Reading a nanobody's interface with an LprI-like bacterial protein

The target is a lysozyme inhibitor LprI-like N-terminal domain-containing protein from the bacterium Acetobacter okinawensis, and the sequence used here may be one domain of it. The binder is a nanobody, a single antibody domain that reaches its target mostly through three loops, CDR1, CDR2 and CDR3. Every structure, contact and binding outcome described here is computed by a model; none has been measured in a laboratory. Residues are numbered sequentially along each chain as shown, not by an antibody numbering scheme.

Target sequence: MSTGDAAQGVNYAMIACMTHEDTQQDKQLNQAYKATMSRLGPAQKTALRESERAWIKNRSAPCDKKLAGEDGQMAQVDAAGCHLDETINRIIFIENYK
Starting nanobody: QVQLQESGGGLVQAGGSLRLSCAASGSVFSIYGLDWDRQAPGKQRELVATIINSYYINYADSVKGRFTISRDNAKNTVYLQMNSLKPEDTAVYYCNARVWILGENYVKYWGQGTQVTVSS

In silico complex, binder last:
């Protein structure tokens, strides 16, 4: 058994776990978005919607940089963690939107 | 609503290349993940490539090293670069996407397919 086989299995499991958690956080983001929108006035609704539109288009860019220039499953794990953190941070932003 | 539109299929000689595109348009959304499948006449539909976000990518053994899946989130488009094409790659290629829509739940969408024909 090469050293790569065991390490590859662990990294694959981490990516799968983070991918599952990302889908749960996206659902929570939608819930936060609905709740926040229900308390905002029309101008604030428009602003938040446009902010979320821009964020959705650009959410992956900083995380995709972790895939550039580095080979292997560790770059994928780092990118997956980055995507998860971006989503969690955005939920907090939405919940506190004024 | 979100719509998926495949393009880039066609006729190519063996050894040639094609790039398929699956473009998503519509509501405010993010493509969570996308599969490229293919189906040749008389055969079962098979998974060719998967991308989830930008960090999880997987290929069928029959295409590894020849096909590359990638995405452009600004354009909401996923690509399948197909190099070193063989006659056995002849099939209808389908994209199907799991889409997260802002303010709604996940929804799965299917494209209509694009024909790829590889002549010897």
């Amino acid at each position: 058994m090469s050293t790569g086989d065991a390490a590859q299995g662990v990294n694959y499991a981490m990516i799968a776990c983070m991918t599952h958690e990302d889908t749960q956080q996206d659902k929570q983001l939608n819930q936060a978005y609905k709740a926040t929108m229900s308390r905002l006035g029309p101008a604030q609704k428009t602003a938040l919607r446009e902010s979320e539109r821009a964020w959705i288009k650009n959410r992956s860019a900083p995380c995709d940089k972790k895939l550039a220039g580095e080979d292997g499953q560790m770059a994928q794990v780092d990118a997956a963690g980055c995507h998860l953190d971006e989503t969690i941070n955005r939920i907090i932003f939405i919940e506190n939107y004024k | 609503q979100v719509q998926l539109q495949e393009s880039g299929g066609g006729l190519v000689q063996a050894g040639g290349s094609l790039r398929l595109s699956c473009a998503a348009s519509g509501s405010v959304f993010s493509i969570y993940g996308l599969d490229w499948d293919r189906q040749a006449p008389g055969k079962q539909r098979e998974l060719v490539a998967t991308i989830i976000n930008s960090y999880y990518i997987n290929y069928a053994d029959s295409v590894k090293g020849r096909f590359t899946i990638s995405r452009d989130n600004a354009k909401n488009t996923v690509y399948l670069q197909m190099n070193s094409l063989k006659p056995e790659d002849t099939a209808v290629y389908y994209c199907n996407a799991r889409v997260w829509i802002l303010g709604e739940n996940y929804v799965k969408y299917w494209g209509q397919g694009t024909q790829v024909t590889v002549s010897s």

The site is a helical surface with mixed chemistry. The target's Y12, I15, A16, A79 and A80 offer greasy or aromatic contacts, D22, D26, E52 and D64 bring negative charge, and K27, K34, R49, R53 and R59 bring positive charge. In the starting nanobody, CDR2 lies near I15, D64 and the alanines, CDR3 runs along D26, N30, Y33 and I56, and CDR1 sits by T19 and R53. This nanobody is the first baseline. Each design below changes two residues of the current baseline.

The first design combines Y32N in CDR1 with N58K in CDR2. The binder's Y32 hydrogen-bonds to the backbone of the target's T19 and packs against T19 and T23, while N58 has no lasting contact. Predicted binding is improved, and both substitutions carry forward into the new baseline. N32 now hydrogen-bonds to T23, and K58 only grazes Y12. Nearby, the binder's Y56 gains a hydrogen bond to Y12, and Y55 gains one to D64. A shorter polar side chain seems to suit the threonines, though the pair cannot be separated.

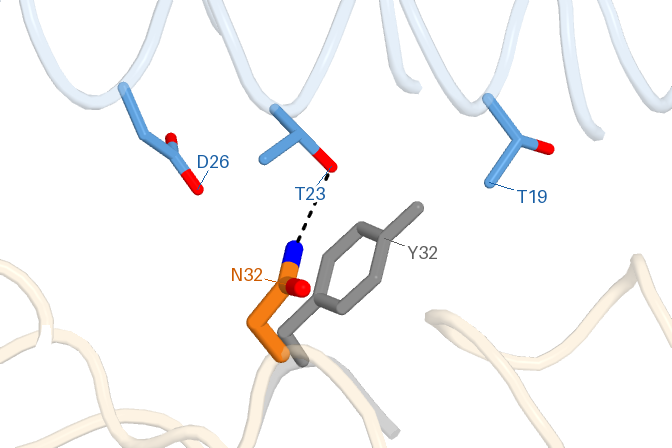
Close-up of Y32N, with the old side chain in gray, the new one in orange and the target's T19, T23 and D26 in blue. Here and below, any dashes link polar atoms that lie close in one sampled model; the description keeps to bonds found in a majority of the models.

Next come G103L and E104D, neighbors in CDR3. In the baseline, both G103 and E104 hydrogen-bond to the target's N30 through their own backbones. This design is predicted to bind worse, so the baseline stands. Both backbone bonds disappear: L103 brushes N30, Y33 and K34, and D104 touches nothing for long. The added bulk at 103 may push the loop away from N30, but the contacts cannot say which substitution matters more.

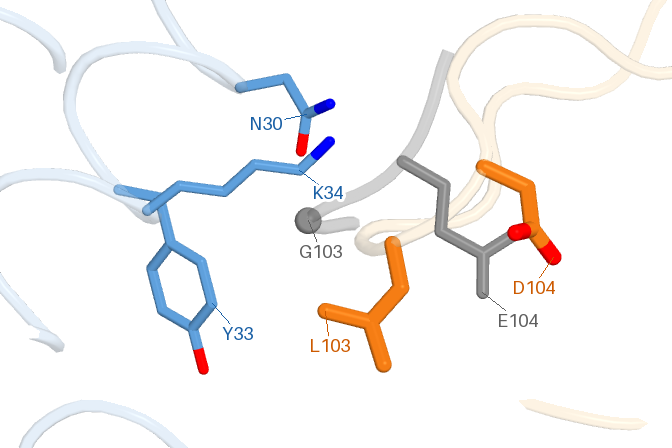
Close-up of G103L and E104D beside the target's N30, Y33 and K34.

The third design pairs N32S in CDR1 with Y55H in CDR2. N32 holds its hydrogen bond to the target's T23. Y55 hydrogen-bonds to D64 and packs against L67, A79, A80 and H83. Predicted binding is reduced, and neither change is kept. S32 loses the threonine, while H55 still covers A79, A80 and H83 but gives up L67 and D64. The likely reason is that both new side chains are smaller and reach less of the target.

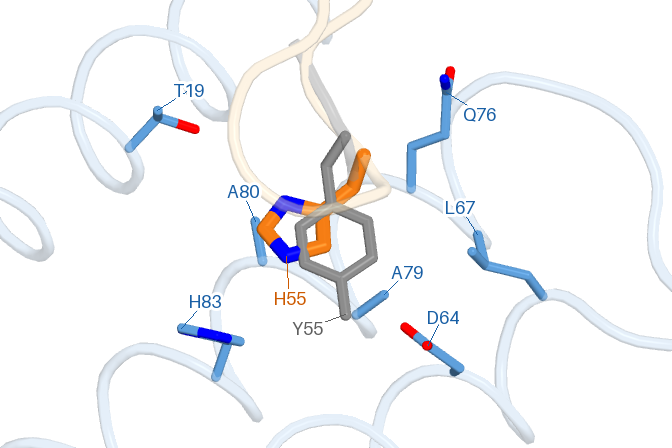
Close-up of Y55H among the target's T19, D64, L67, Q76, A79, A80 and H83.

S30V in CDR1 and Y106F in CDR3 are tried together. S30 merely skims the target's I56 and R59, whereas Y106 packs against T23, D26 and K27 and hydrogen-bonds to D26. Predicted binding is unchanged, and the baseline stays as it was. F106 keeps its packing against D26 and K27 but, without a hydroxyl, loses the hydrogen bond. V30 now packs against I56, a greasy match that may offset that loss.

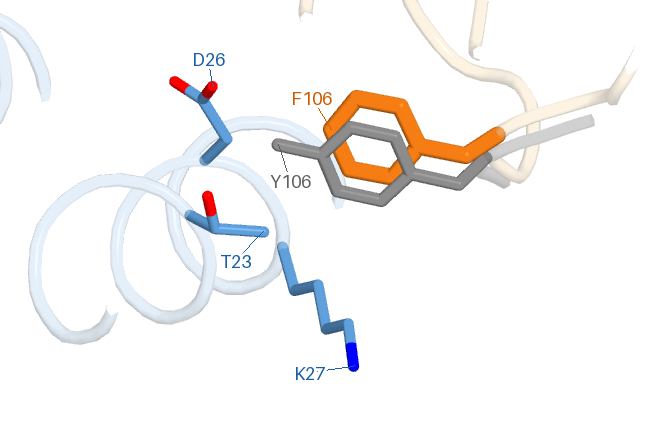
Close-up of Y106F with the target's T23, D26 and K27.

The next design returns to position 106 with Y106L and adds V28A in CDR1. V28 packs against the target's R53, and Y106 still has its contacts with T23, D26 and K27. The design is predicted to bind better, so A28 and L106 join the baseline. The direct contacts do not explain this: A28 only brushes R53 and I56, and L106 makes no lasting contact. Elsewhere, the binder's S27 gains a hydrogen bond to R53 and N73 gains one to D64, possibly because the smaller residue at 28 leaves more room.

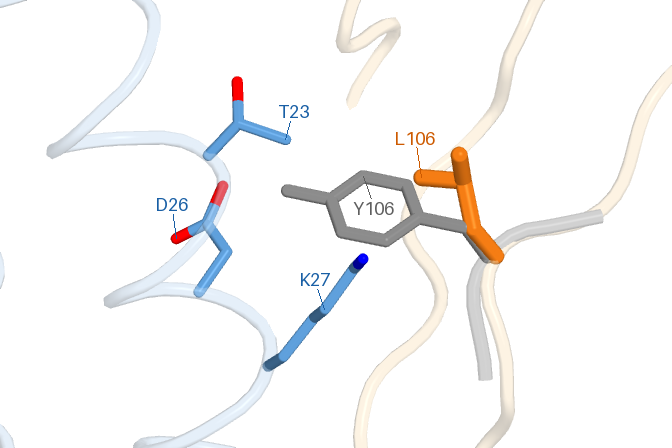
Close-up of Y106L with the target's T23, D26 and K27.

Now A28W in CDR1 is joined by S54N in CDR2. A28 has only light contact with the target's R53 and I56, and S54 lies close to D64 without holding it. Predicted binding is reduced, and the baseline remains. On paper both positions gain, since W28 packs against R53 and N54 hydrogen-bonds to D64. However, S27 loses its hydrogen bond to R53, perhaps because the large tryptophan crowds it.

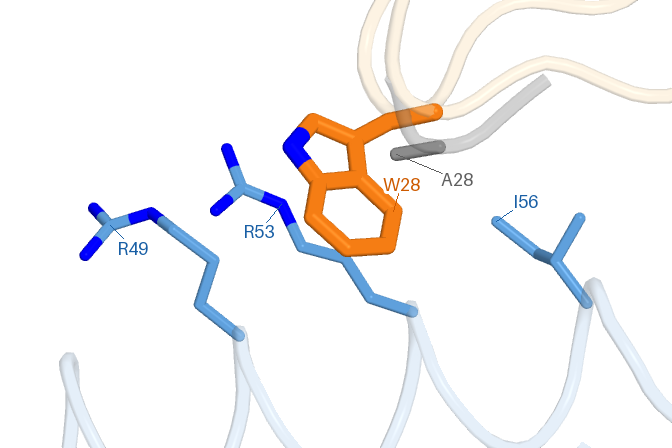
Close-up of A28W near the target's R49, R53 and I56.

F29K in CDR1 and W100M in CDR3 follow. F29 just grazes the target's I56. W100 is a much larger presence: it hydrogen-bonds to the backbone of D26 and packs against D26, L29, N30 and I56. This design is predicted to bind much more weakly, and it is set aside. K29 touches I56 as lightly as before, while M100 keeps only D26 and L29. Methionine cannot replace tryptophan's side-chain hydrogen bond, which probably contributes to the loss.

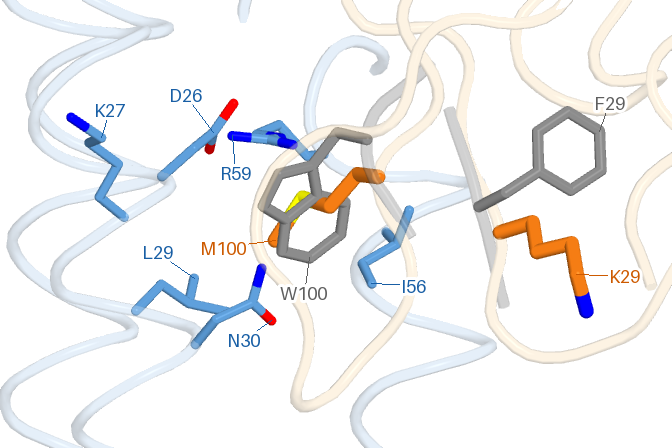
Close-up of W100M and F29K with the target's D26, K27, L29, N30, I56 and R59.

L102N and E104Q both fall in CDR3. L102 packs against the target's Y33, E52 and I56, and E104 offers its backbone hydrogen bond to N30. Predicted binding is greatly reduced, and the baseline is untouched. The model finds no placement it trusts, so there are no new contacts to interpret. A plausible reason is that polar asparagine is a poor substitute for leucine beside Y33 and I56.

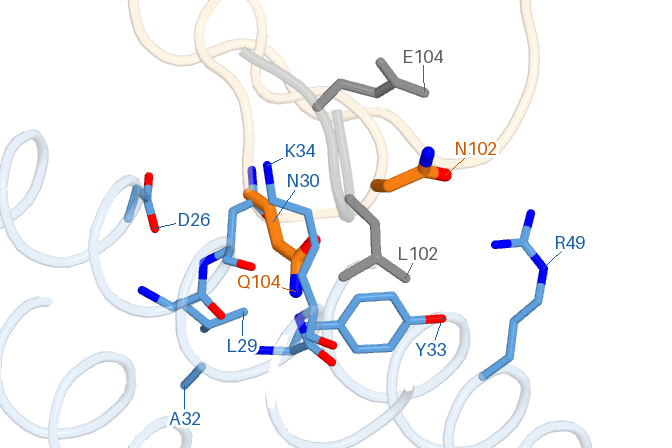
Close-up of L102N and E104Q, laid onto the earlier design's pose, with the target's D26, L29, N30, A32, Y33, K34 and R49.

The following design has I57V in CDR2 and G103E in CDR3. I57 brushes the target's Y12, and G103 makes a backbone hydrogen bond to N30. The design is predicted to bind worse, and neither substitution is adopted. E103 nevertheless looks busy, with a salt bridge to R49 and a hydrogen bond to Y33, and V57 gains a backbone hydrogen bond to Y12. Against that, G103's bond to N30 and S27's bond to R53 are lost. The new contacts may simply not repay the old ones.

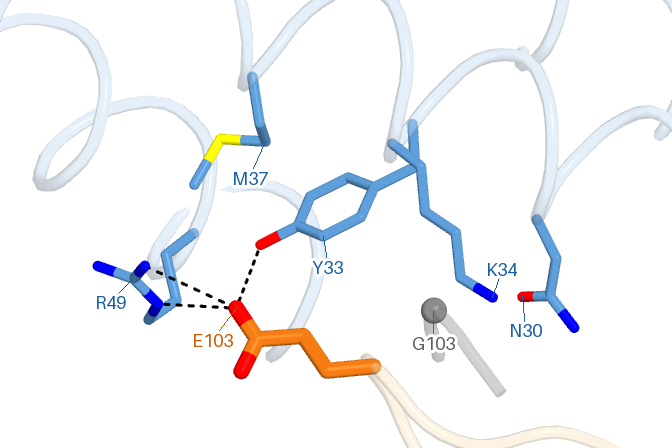
Close-up of G103E with the target's N30, Y33, K34, M37 and R49.

W100Y and E104G change CDR3 again. W100 still bonds to the backbone of the target's D26 and packs widely around it, and E104 still reaches N30 through its backbone. Predicted binding is reduced, leaving the baseline in place. Y100 only skims D26, I56 and R59, and G104 has no lasting contact. Tyrosine is aromatic too, but its smaller ring system does not recover the tryptophan's contacts here.

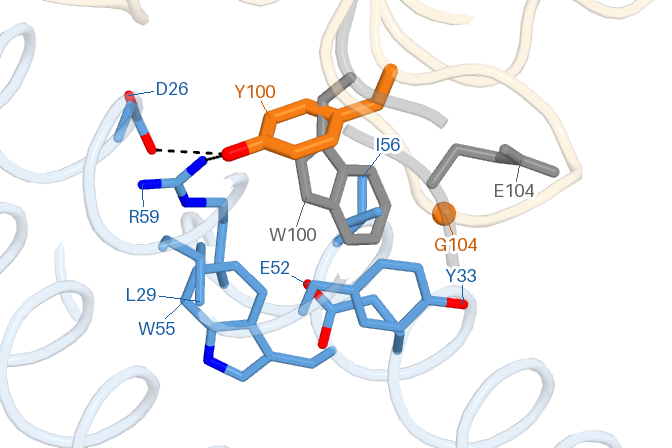
Close-up of W100Y and E104G, with the old binder laid onto the new pose, and the target's D26, L29, Y33, E52, W55, I56 and R59.

Another design joins S30N in CDR1 to Y55P in CDR2. S30 has light contact with the target's I56 and R59, while Y55 packs against L67, A79, A80 and H83 and hydrogen-bonds to D64. It is predicted to bind much worse, and the baseline holds. Again the model cannot settle on a placement, so no contacts can be compared. Proline lacks both tyrosine's ring and its hydroxyl, which may be what the site misses.

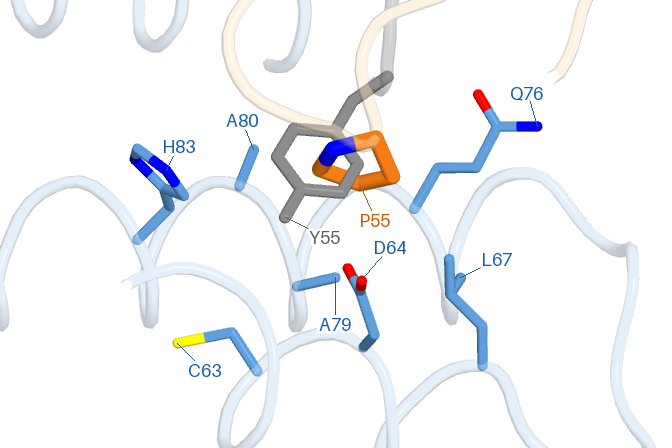
Close-up of Y55P with the target's C63, D64, L67, Q76, A79, A80 and H83.

W100N and E104H come next, both in CDR3. The baseline contacts are the same as before: W100 around the target's D26, L29, N30 and I56, and E104 by its backbone to N30. This design is predicted to bind more weakly and is not kept. N100 does hydrogen-bond to D26, and H104 preserves the backbone bond to N30. What goes missing is the tryptophan's broad packing, which a small polar side chain probably cannot supply.

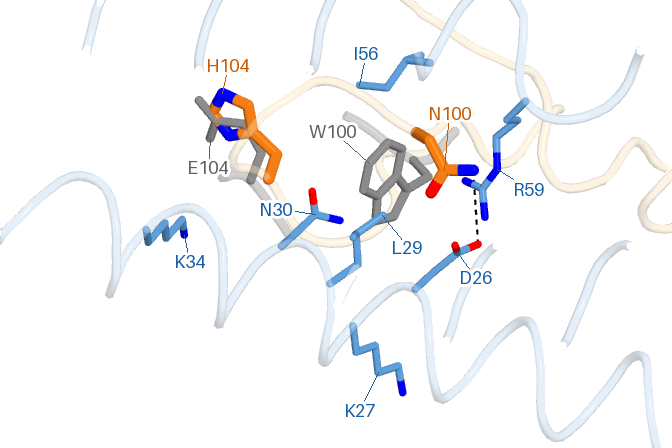
Close-up of W100N and E104H with the target's D26, K27, L29, N30, K34, I56 and R59.

Y56L in CDR2 is combined with W100H in CDR3. Y56 hydrogen-bonds to the target's Y12 and packs against Y12, I15, A16 and T19, and W100 has the contacts already described. Predicted binding is improved, and L56 and H100 enter the baseline. L56 keeps its packing on Y12, I15 and T19. H100 hydrogen-bonds to both D26 and R59 and also packs against R59, and S30 now hydrogen-bonds to the backbone of I56. Histidine may suit this polar spot because it offers both a ring and hydrogen bonding, whereas N100 reached only D26. The pair still shares the credit.

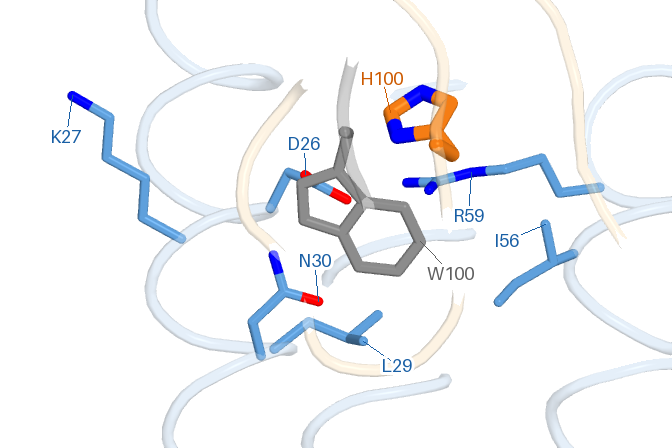
Close-up of W100H with the target's D26, K27, L29, N30, I56 and R59.

N105G and L106T alter the end of CDR3. N105 packs against the target's K27 and hydrogen-bonds to N30, while L106 lightly touches T23 and D26. Predicted binding is reduced, and the baseline stays. G105 still bonds to N30, but through its backbone, and T106 just grazes D26. Glycine has no side chain to cover K27, a likely part of the loss.

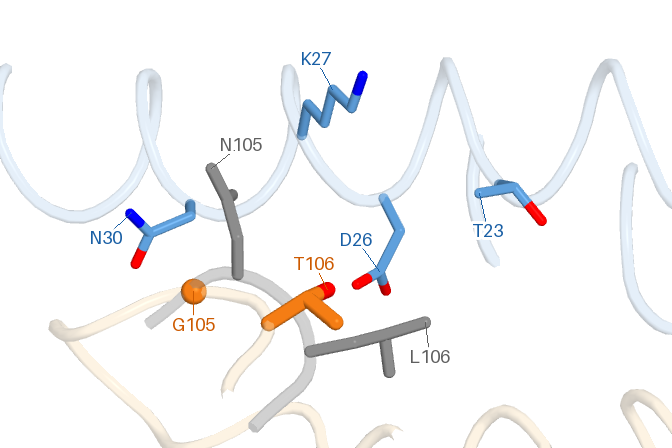
Close-up of N105G and L106T with the target's T23, D26, K27 and N30.

N105G appears again, this time beside I101E, also in CDR3. I101 brushes the target's I56, and N105 has its contacts with K27 and N30. The design is predicted to bind worse, so nothing is carried forward. E101 has no lasting contact, and G105 again keeps only a backbone bond to N30. S27 also loses R53. Swapping a greasy side chain for a charged one near I56 may add to the cost.

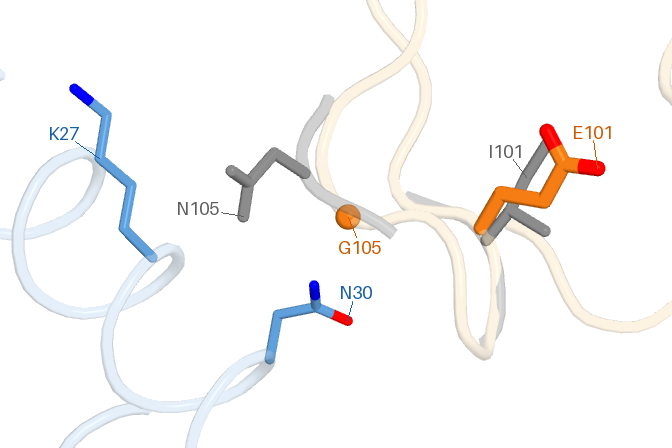
Close-up of N105G and I101E with the target's K27 and N30.

In CDR2, S54V and Y55E are neighbors. S54 lightly touches the target's D64 and L67, and Y55 now packs against I15, Q76, A79, A80 and H83. Predicted binding is greatly reduced, and both are dropped. V54 packs against L67, and E55 stays near I15, Q76, A79 and A80 but loses H83. A negative charge is probably a poor match for this largely greasy patch.

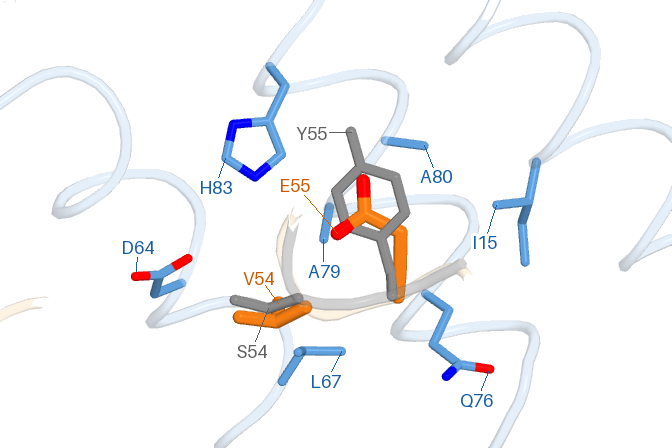
Close-up of Y55E and S54V with the target's I15, D64, L67, Q76, A79, A80 and H83.

L106T returns with V107K, at the end of CDR3. L106 skims the target's T23 and D26, and V107 has no lasting contact. This design is predicted to bind far more weakly, and the baseline is unchanged. Neither new residue holds the target, and S30 loses I56 while gaining a hydrogen bond to R59. These contacts do not explain so large a drop.

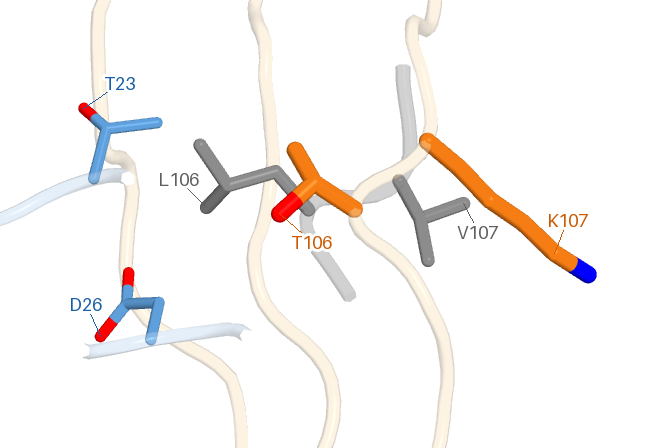
Close-up of L106T and V107K with the target's T23 and D26.

L106T is then paired with L34M, a CDR1 position that does not touch the target. L106 again starts with light contact to T23 and D26. Predicted binding is much reduced, and the baseline remains. M34 makes no contact either, and T106 only brushes D26. S27 loses R53 and S30 loses I56, but the contacts do not show why the fall is so steep.

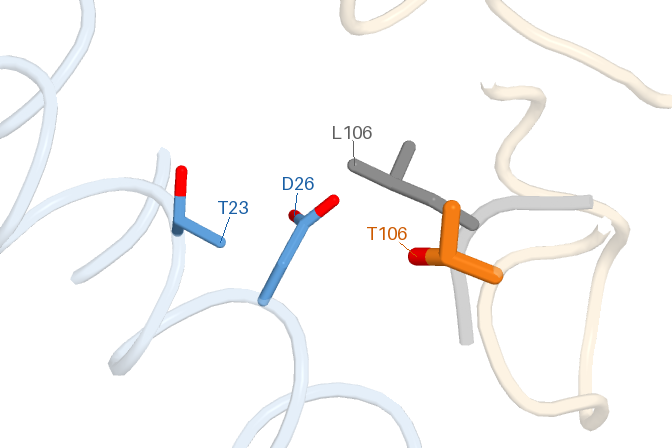
Close-up of L106T with the target's T23 and D26.

Then come Y55M and K58S, both in CDR2. Y55 packs against the target's I15, Q76, A79, A80 and H83, and K58 packs against Y12. The design is predicted to bind much worse and is not adopted. The whole binder shifts on the target: M55 packs against C63, A79 and A80, while S58 hydrogen-bonds to the backbone of V10 and packs against I15. Methionine is greasy but lacks tyrosine's aromatic ring, which may be one reason the old placement is lost.

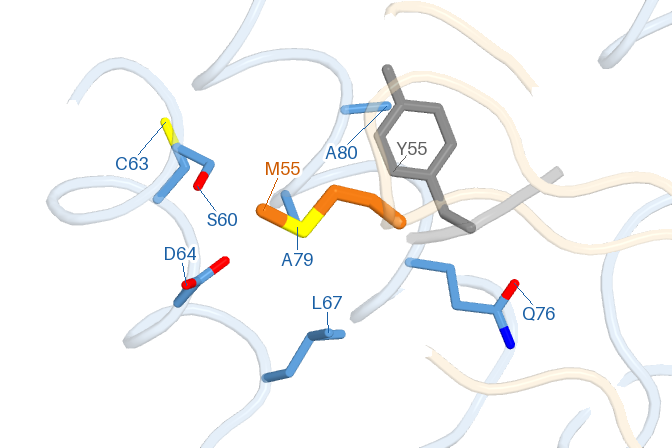
Close-up of Y55M with the target's S60, C63, D64, L67, Q76, A79 and A80.

That was the last design, and the baseline set by Y56L and W100H is the overall best. It carries V28A, Y32N, Y56L, N58K, W100H and Y106L, and it is predicted to bind far better than the starting nanobody.

Final nanobody: QVQLQESGGGLVQAGGSLRLSCAASGSAFSINGLDWDRQAPGKQRELVATIINSYLIKYADSVKGRFTISRDNAKNTVYLQMNSLKPEDTAVYYCNARVHILGENLVKYWGQGTQVTVSS

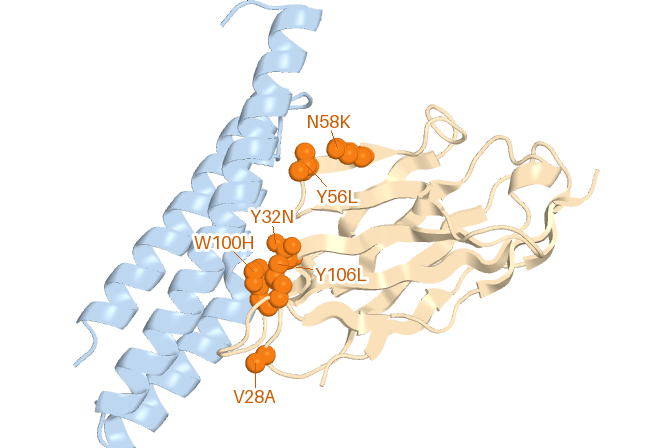
The whole final complex, with the target in pale blue, the binder in pale orange and the side chains that differ from the start as orange spheres.

What does this target want from a binder? Since every design changed two residues at once, these lessons are what the predictions favor, not isolated effects.

In CDR2, position 55 favors tyrosine, whose ring covers the target's I15, A79, A80 and H83. Histidine, proline, glutamate and methionine all appear in designs predicted to bind worse. Leucine at 56 suits Y12 and I15, and lysine at 58 rests against Y12.

In CDR3, position 100 favors a ring that can also hydrogen-bond near D26 and R59. Histidine appears in the best design, tryptophan served before it, and methionine, tyrosine and asparagine all came with losses. Leucine at 102 fits beside Y33 and I56, though it was tested only once. Glycine at 103 is best left alone, as both a greasy and a charged replacement came with weaker predicted binding, even when the charged one formed a salt bridge. Position 104 meets N30 through its backbone, so the role of its glutamate side chain is unclear, but no replacement helped. Asparagine at 105 is worth keeping for K27 and N30. At 106 leucine is favored and threonine is best avoided, although direct contacts do not explain why.

In CDR1, a small residue at 28 seems preferable to a bulky one, leaving S27 free to meet R53. Asparagine at 32 is favored over serine, and it arrived with a gain when it replaced tyrosine. Overall, the predictions favor an aromatic anchor over the greasy patch, a polar ring between D26 and R59, and a CDR3 backbone kept close to N30. They warn against judging a substitution only by the new contacts it makes.